# Side-chain changes along a shared β-sheet

A phenylalanine projects from a β-strand of the target, an intracellular proteinase inhibitor BsuPI domain-containing protein from Gemmatimonadaceae bacterium 'strain 318'. A 64-residue minibinder lays its fourth strand alongside. All structures and outcomes here are computational predictions, not measurements.

Target sequence: MMPRTLVSVLLSALLLAGCADDPLDPLRSIRIEVPSTVTFVEPGPTDVAFVVRNTGRRAVALQHCGESLVVYVDLWGGEEWMQLTEVLCPEALAFTDFAAGAEREGFFRLNFAGPARYRLRIESEDGDITSHAIDLR

Starting binder: MRIIFKSDEDLSEEEIEKIIDELIEKAIKEGAKKLQIQIYNKNKLVAEVFRFPNGLIIEIQLKQ

That phenylalanine is Phe107, which joins target Glu105, Arg109 and Asn111 in backbone hydrogen bonds with the binder. Each variant is compared with the parent sequence, the best design up to that point.

## L45R + E59R

With L45R + E59R, in binder strands 3 and 4, the ranking stays about the same. Arg45 gives up leucine's packing on target Cys65 but hydrogen-bonds to the backbone of target Leu69. Arg59 stays paired with target Arg109, despite their like charges. Gains and losses may cancel, and the parent is kept.

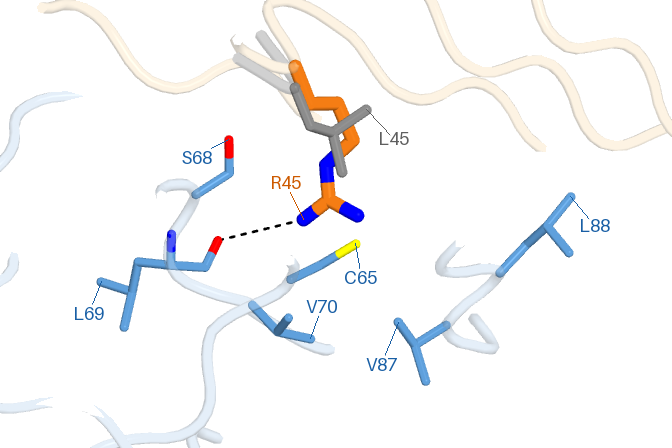
L45R near target Cys65, Ser68 and Leu69, with the old side chain gray, the new one orange and target residues blue. The close-ups each come from a single predicted structure, whose polar contacts are dashed; only those that persist from model to model count as bonds in the text.

## L56K

L56K, in strand 4, leaves the modelled interaction essentially unchanged and is not kept. Lysine rests against target Phe112 as leucine does, probably using the nonpolar stem of its side chain. Binder Gly55 loses its hydrogen bond to target Asn111 at little apparent cost.

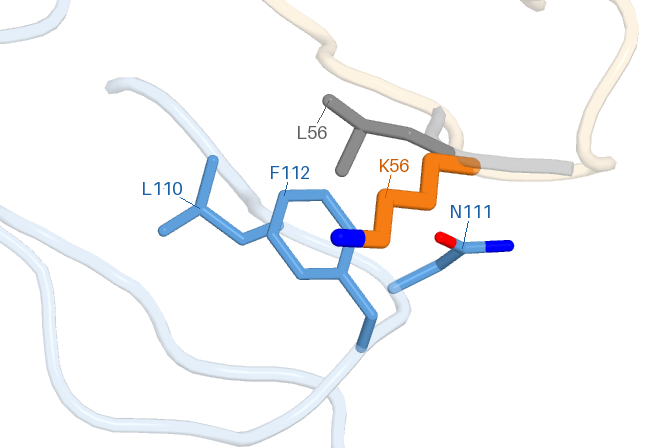
L56K beside target Asn111 and Phe112.

## E13Y + G55H

The E13Y + G55H variant is far less likely to bind, by the model, and is dropped. In the parent, Glu13 in the binder's helix only grazes target Phe107, while Gly55 opens strand 4 and bonds to target Asn111. Histidine may strain a backbone shape that suits glycine, but the variant cannot be placed reliably on the target, so either change could be responsible.

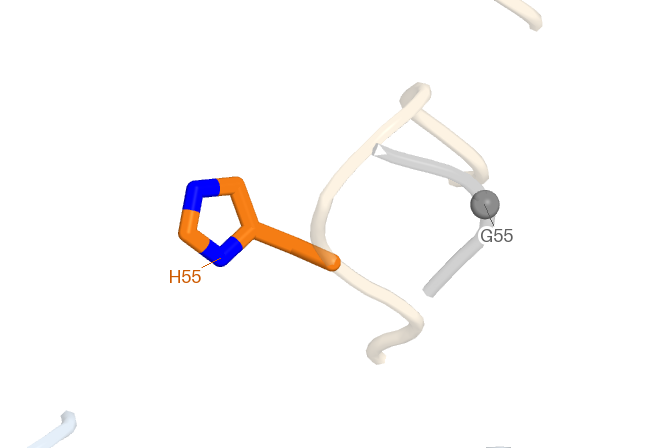
G55H overlaid on the earlier design's pose, with no target residue near enough to draw.

## Q36D + L45H

Q36D + L45H, in strands 2 and 3, ranks far lower and is discarded. Binder Gln36 hydrogen-bonds to the backbone of target Glu86, whereas aspartate loses that bond and puts one negative charge near another. His45 packs on target Ser68 in place of Cys65, and binder Gln38 loses its bond to the backbone of target Leu88. Repulsion is a plausible cause, though the changes are not separated.

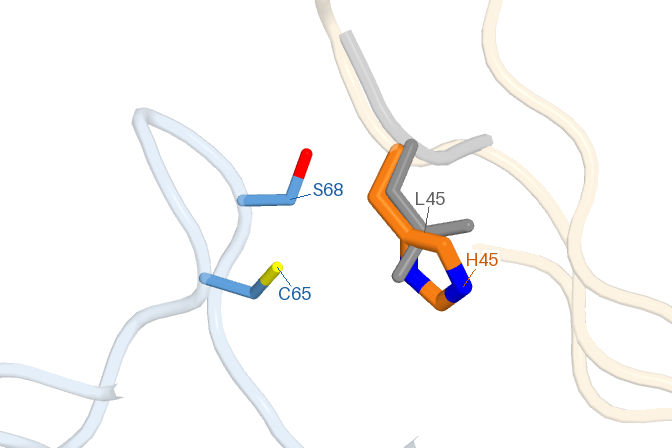
L45H near target Cys65 and Ser68.

## Q61M

Q61M, in strand 4, makes no appreciable difference to the ranking, so glutamine stays. Methionine preserves both the backbone pairing and the packing with target Phe107. Either long side chain can lie against the ring, which suggests that glutamine's amide is dispensable.

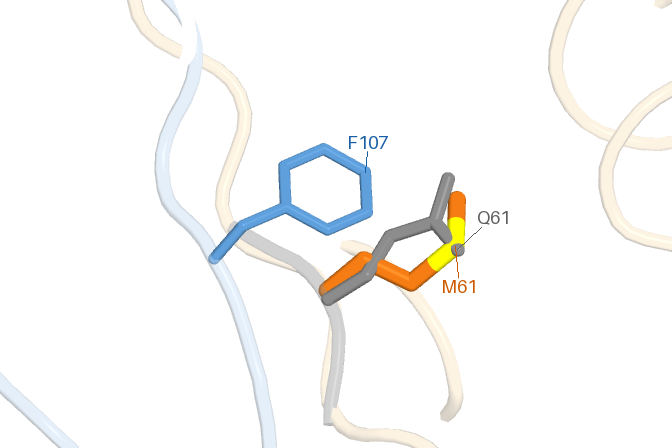
Q61M against target Phe107.

## I57G + Q61G

Under I57G + Q61G, both in strand 4, the modelled interaction gets much weaker, and the pair is rejected. The backbone hydrogen bonds survive, but these positions no longer pack on target Asn111 and Phe107. Glycine also makes a strand more flexible. Backbone pairing alone appears insufficient.

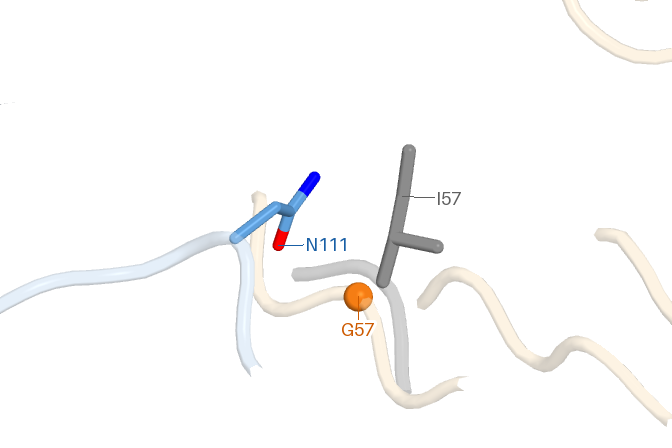
I57G opposite target Asn111.

## I57L

I57L ranks lower, and isoleucine is retained. Leucine makes the same hydrogen bonds and packing with target Asn111, so the contacts do not explain the loss. A subtle difference in side-chain shape may matter.

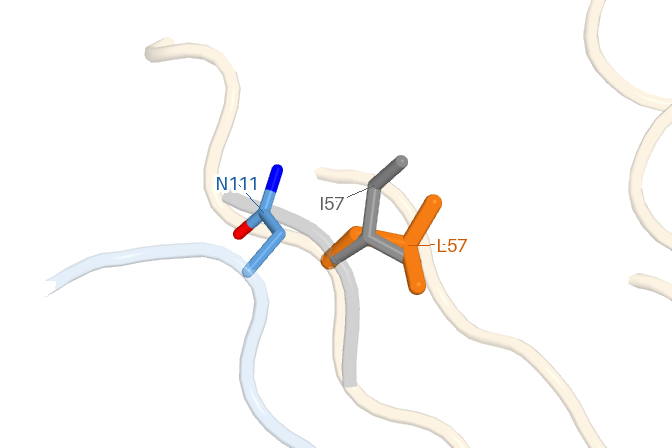
I57L beside target Asn111.

## I57T + L62F

By the model, I57T + L62F is more likely to bind, and it becomes the parent. Threonine's hydroxyl adds a hydrogen bond to target Asn111. At the far end of strand 4, Phe62 keeps leucine's contacts with target Phe50, Val71 and Arg104 while losing target Leu69. The ring may fill this largely nonpolar patch better. Elsewhere, binder Lys34 gains a salt bridge with target Glu86, and binder Ile4 meets target Leu88 and Pro90. This comparison alone cannot divide the credit.

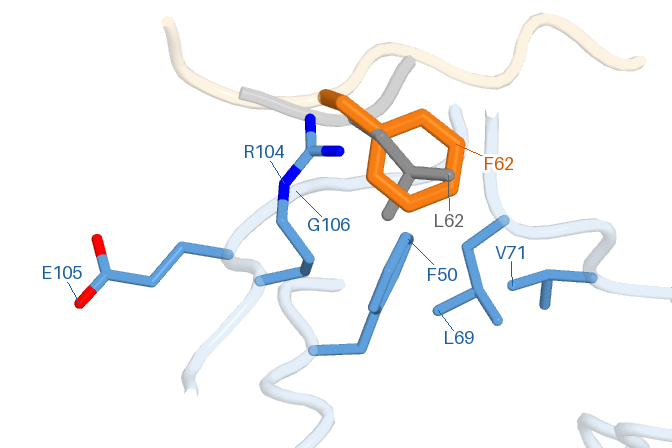
L62F among target Phe50, Leu69, Val71 and Arg104.

## T57Q

The ranking holds steady with T57Q, and threonine remains. Glutamine keeps the backbone pairing and packing with target Asn111 but lacks threonine's extra hydrogen bond, which therefore seems to contribute little.

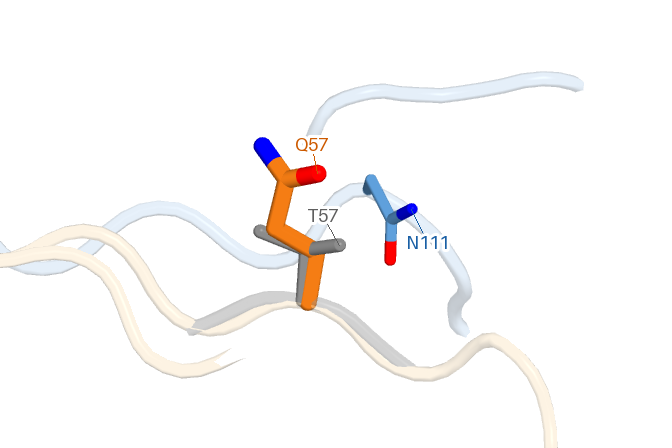
T57Q next to target Asn111.

## E17N

E17N, in the helix, leaves the binder about as likely to bind, by the model, and is not adopted. Neutral asparagine loses glutamate's salt bridge with target Arg109 and makes only marginal contact. Binder Glu59 now forms a salt bridge with that arginine, which may compensate.

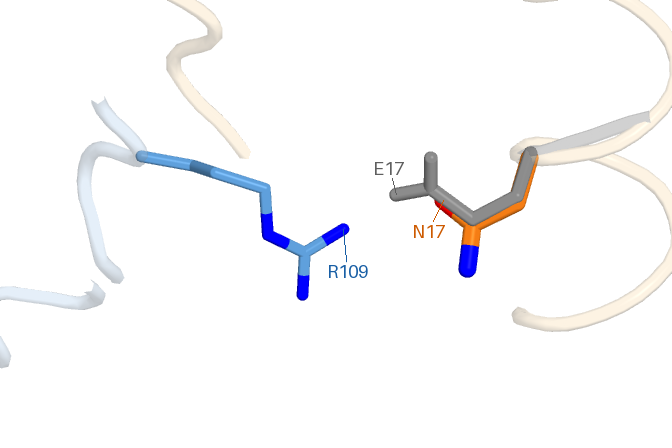
E17N near target Arg109.

## F50M + E59D

The modelled interaction weakens sharply with F50M + E59D, and neither change is kept. In strand 3, the binder's own Phe50 covers target Thr85 and Glu86, whereas methionine reaches only Thr85. Asp59 still pairs with target Arg109, but aspartate is shorter and less suited to strands. Binder Arg2 also loses a salt bridge with target Glu86, and binder Ile4 leaves target Leu88 and Pro90. Either change could drive this loosening.

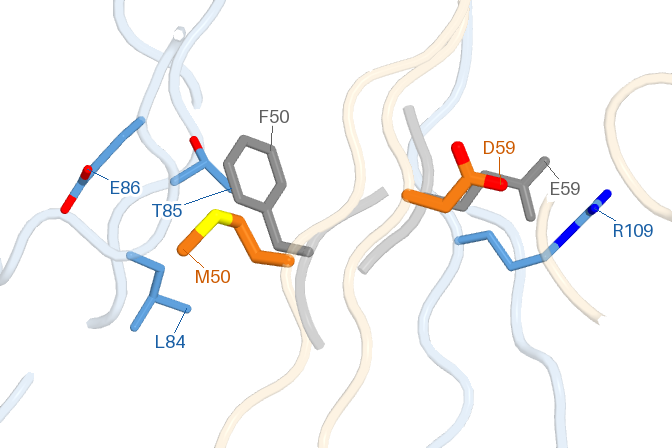
F50M + E59D with target Thr85, Glu86 and Arg109.

## L56K + Q61R

L56K + Q61R ranks higher, and both changes pass into the parent sequence. Lys56 keeps the packing on target Phe112. Arg61 pairs with and packs on target Phe107 as glutamine does, although it brings positive charge near target Arg109. Arginine can lie favorably against an aromatic ring, which may outweigh the repulsion. The neutral result for L56K alone points toward Arg61, but comes from a different parent.

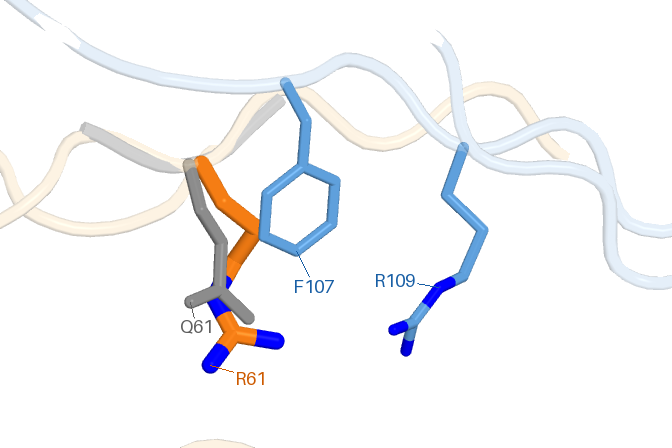
Q61R near target Phe107 and Arg109.

## I58T + F62Y

I58T + F62Y, both in strand 4, is much less likely to bind, by the model, and is set aside. The smaller Thr58 keeps isoleucine's contact with target Leu110 but loses target Leu84. Tyr62 retains the ring's packing and adds a hydrogen bond to the backbone of target Val71. Both changes bring hydroxyl groups into nonpolar surroundings, where shedding water may cost more than a new bond repays.

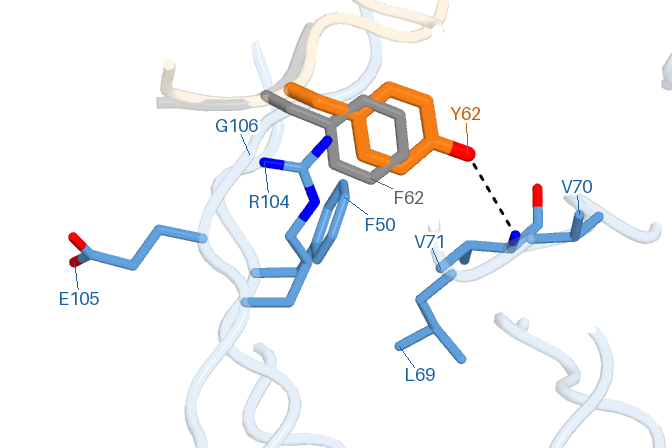
F62Y among target Phe50, Val71 and Arg104.

## I60L

With I60L, in the middle of strand 4, the modelled interaction gets stronger, and this variant becomes the parent. Isoleucine touches target Phe50 and Val73, and leucine also reaches target Phe108. The two residues are isomers, so the benefit probably comes from shape: leucine branches farther from the backbone, placing its bulk deeper in the pocket.

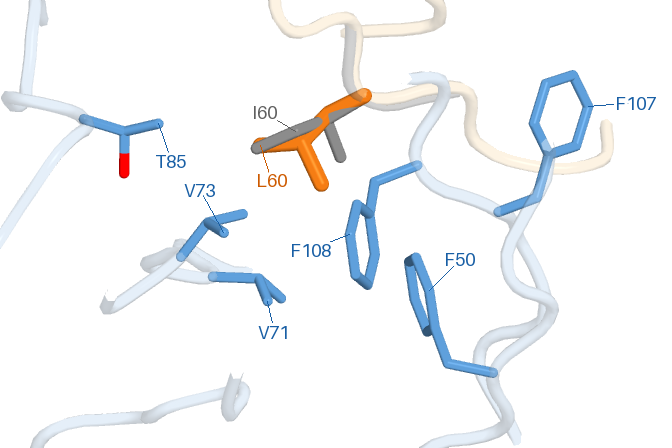
I60L with target Phe50, Val73 and Phe108.

## L60V

L60V ranks far lower, so leucine stays. The shorter valine still touches target Phe50 but falls short of target Val73 and Phe108. The order of leucine, then isoleucine, then valine follows how fully each appears to fill the pocket.

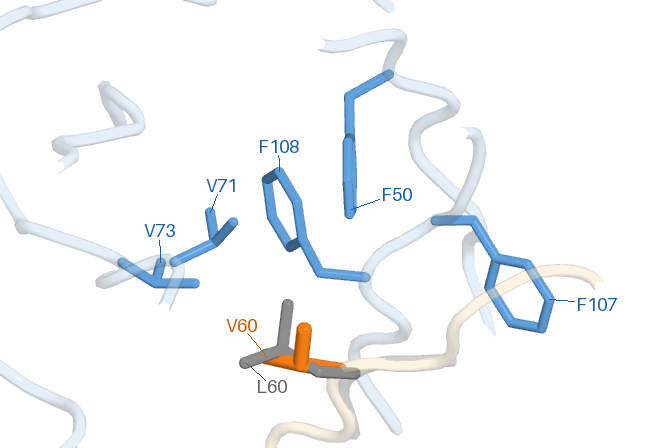
L60V facing target Phe50, Val73 and Phe108.

## T57I

Restoring isoleucine with T57I leaves the ranking about level, and the parent keeps threonine. Packing and backbone pairing with target Asn111 persist without the hydroxyl. This suggests that Phe62 supplies most of the earlier gain from I57T + L62F, although the surrounding sequence now differs.

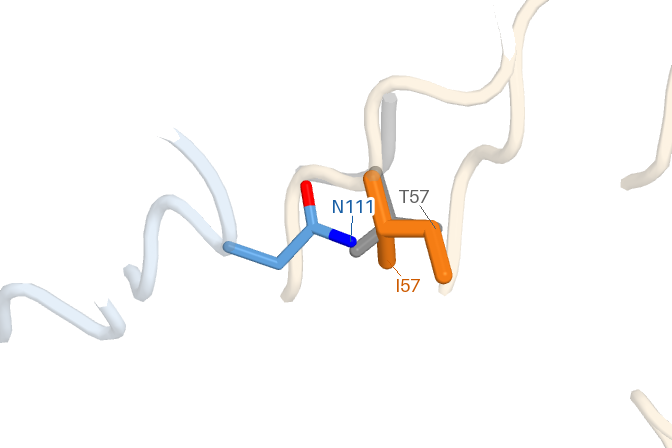
T57I alongside target Asn111.

## F52L

F52L, in strand 3, makes the modelled interaction far weaker and is not carried forward. Both phenylalanine and leucine only brush target Leu84, so direct contacts offer no explanation. The ring may instead support the binder's own fold.

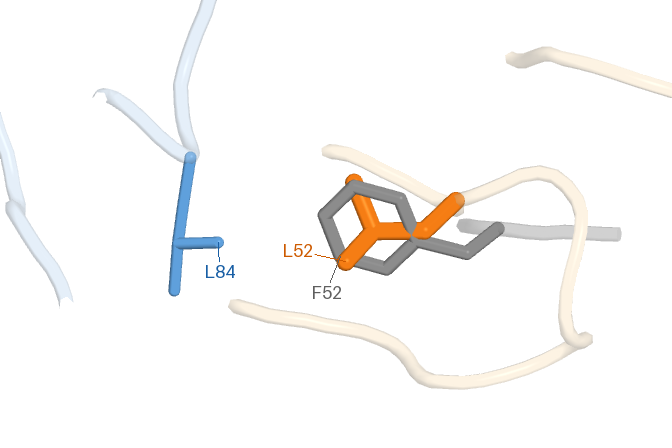
F52L near target Leu84.

## The resulting design

The best design is the parent established by I60L, carrying L56K + I57T + I60L + Q61R + L62F. It ranks far higher than the starting binder, and its interface is predicted with confidence.

Final sequence: MRIIFKSDEDLSEEEIEKIIDELIEKAIKEGAKKLQIQIYNKNKLVAEVFRFPNGKTIELRFKQ

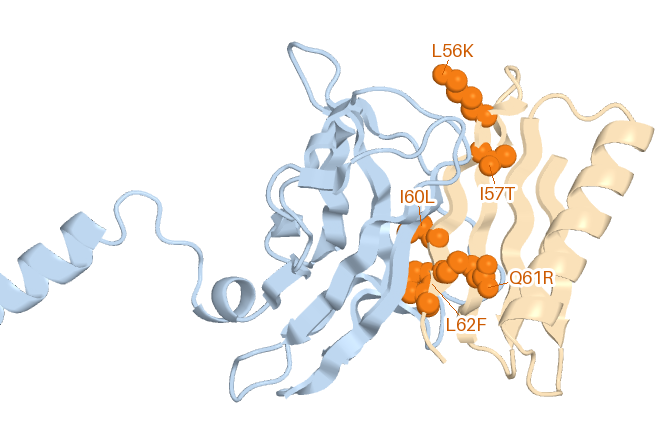
The final complex, with the target pale blue, the binder pale orange and side chains that differ from the start as orange spheres.

## What the target wants from a binder

The predictions favor a strand whose positions 57, 59, 61 and 63 pair with target Asn111, Arg109, Phe107 and Glu105. Between them they favor nonpolar side chains: Ile58 against target Leu84 and Leu110, Leu60 reaching target Val73 and Phe108, and Phe62 against target Phe50 and Val71.

Position 61 suits a long side chain over target Phe107, with arginine in the best design. Position 57 accepts isoleucine, threonine or glutamine but fares worse with leucine, and position 56 takes leucine or lysine. Beyond this strand, the predictions favor keeping binder Phe52, and probably Gln36 and Phe50 against the target loop that carries Glu86.

The clearest changes to avoid are valine at 60 and leucine at 52. Other warnings come only from paired changes: glycines at 57 and 61, hydroxyl groups at 58 and 62, Asp36 with His45, Met50 with Asp59, and Tyr13 with His55.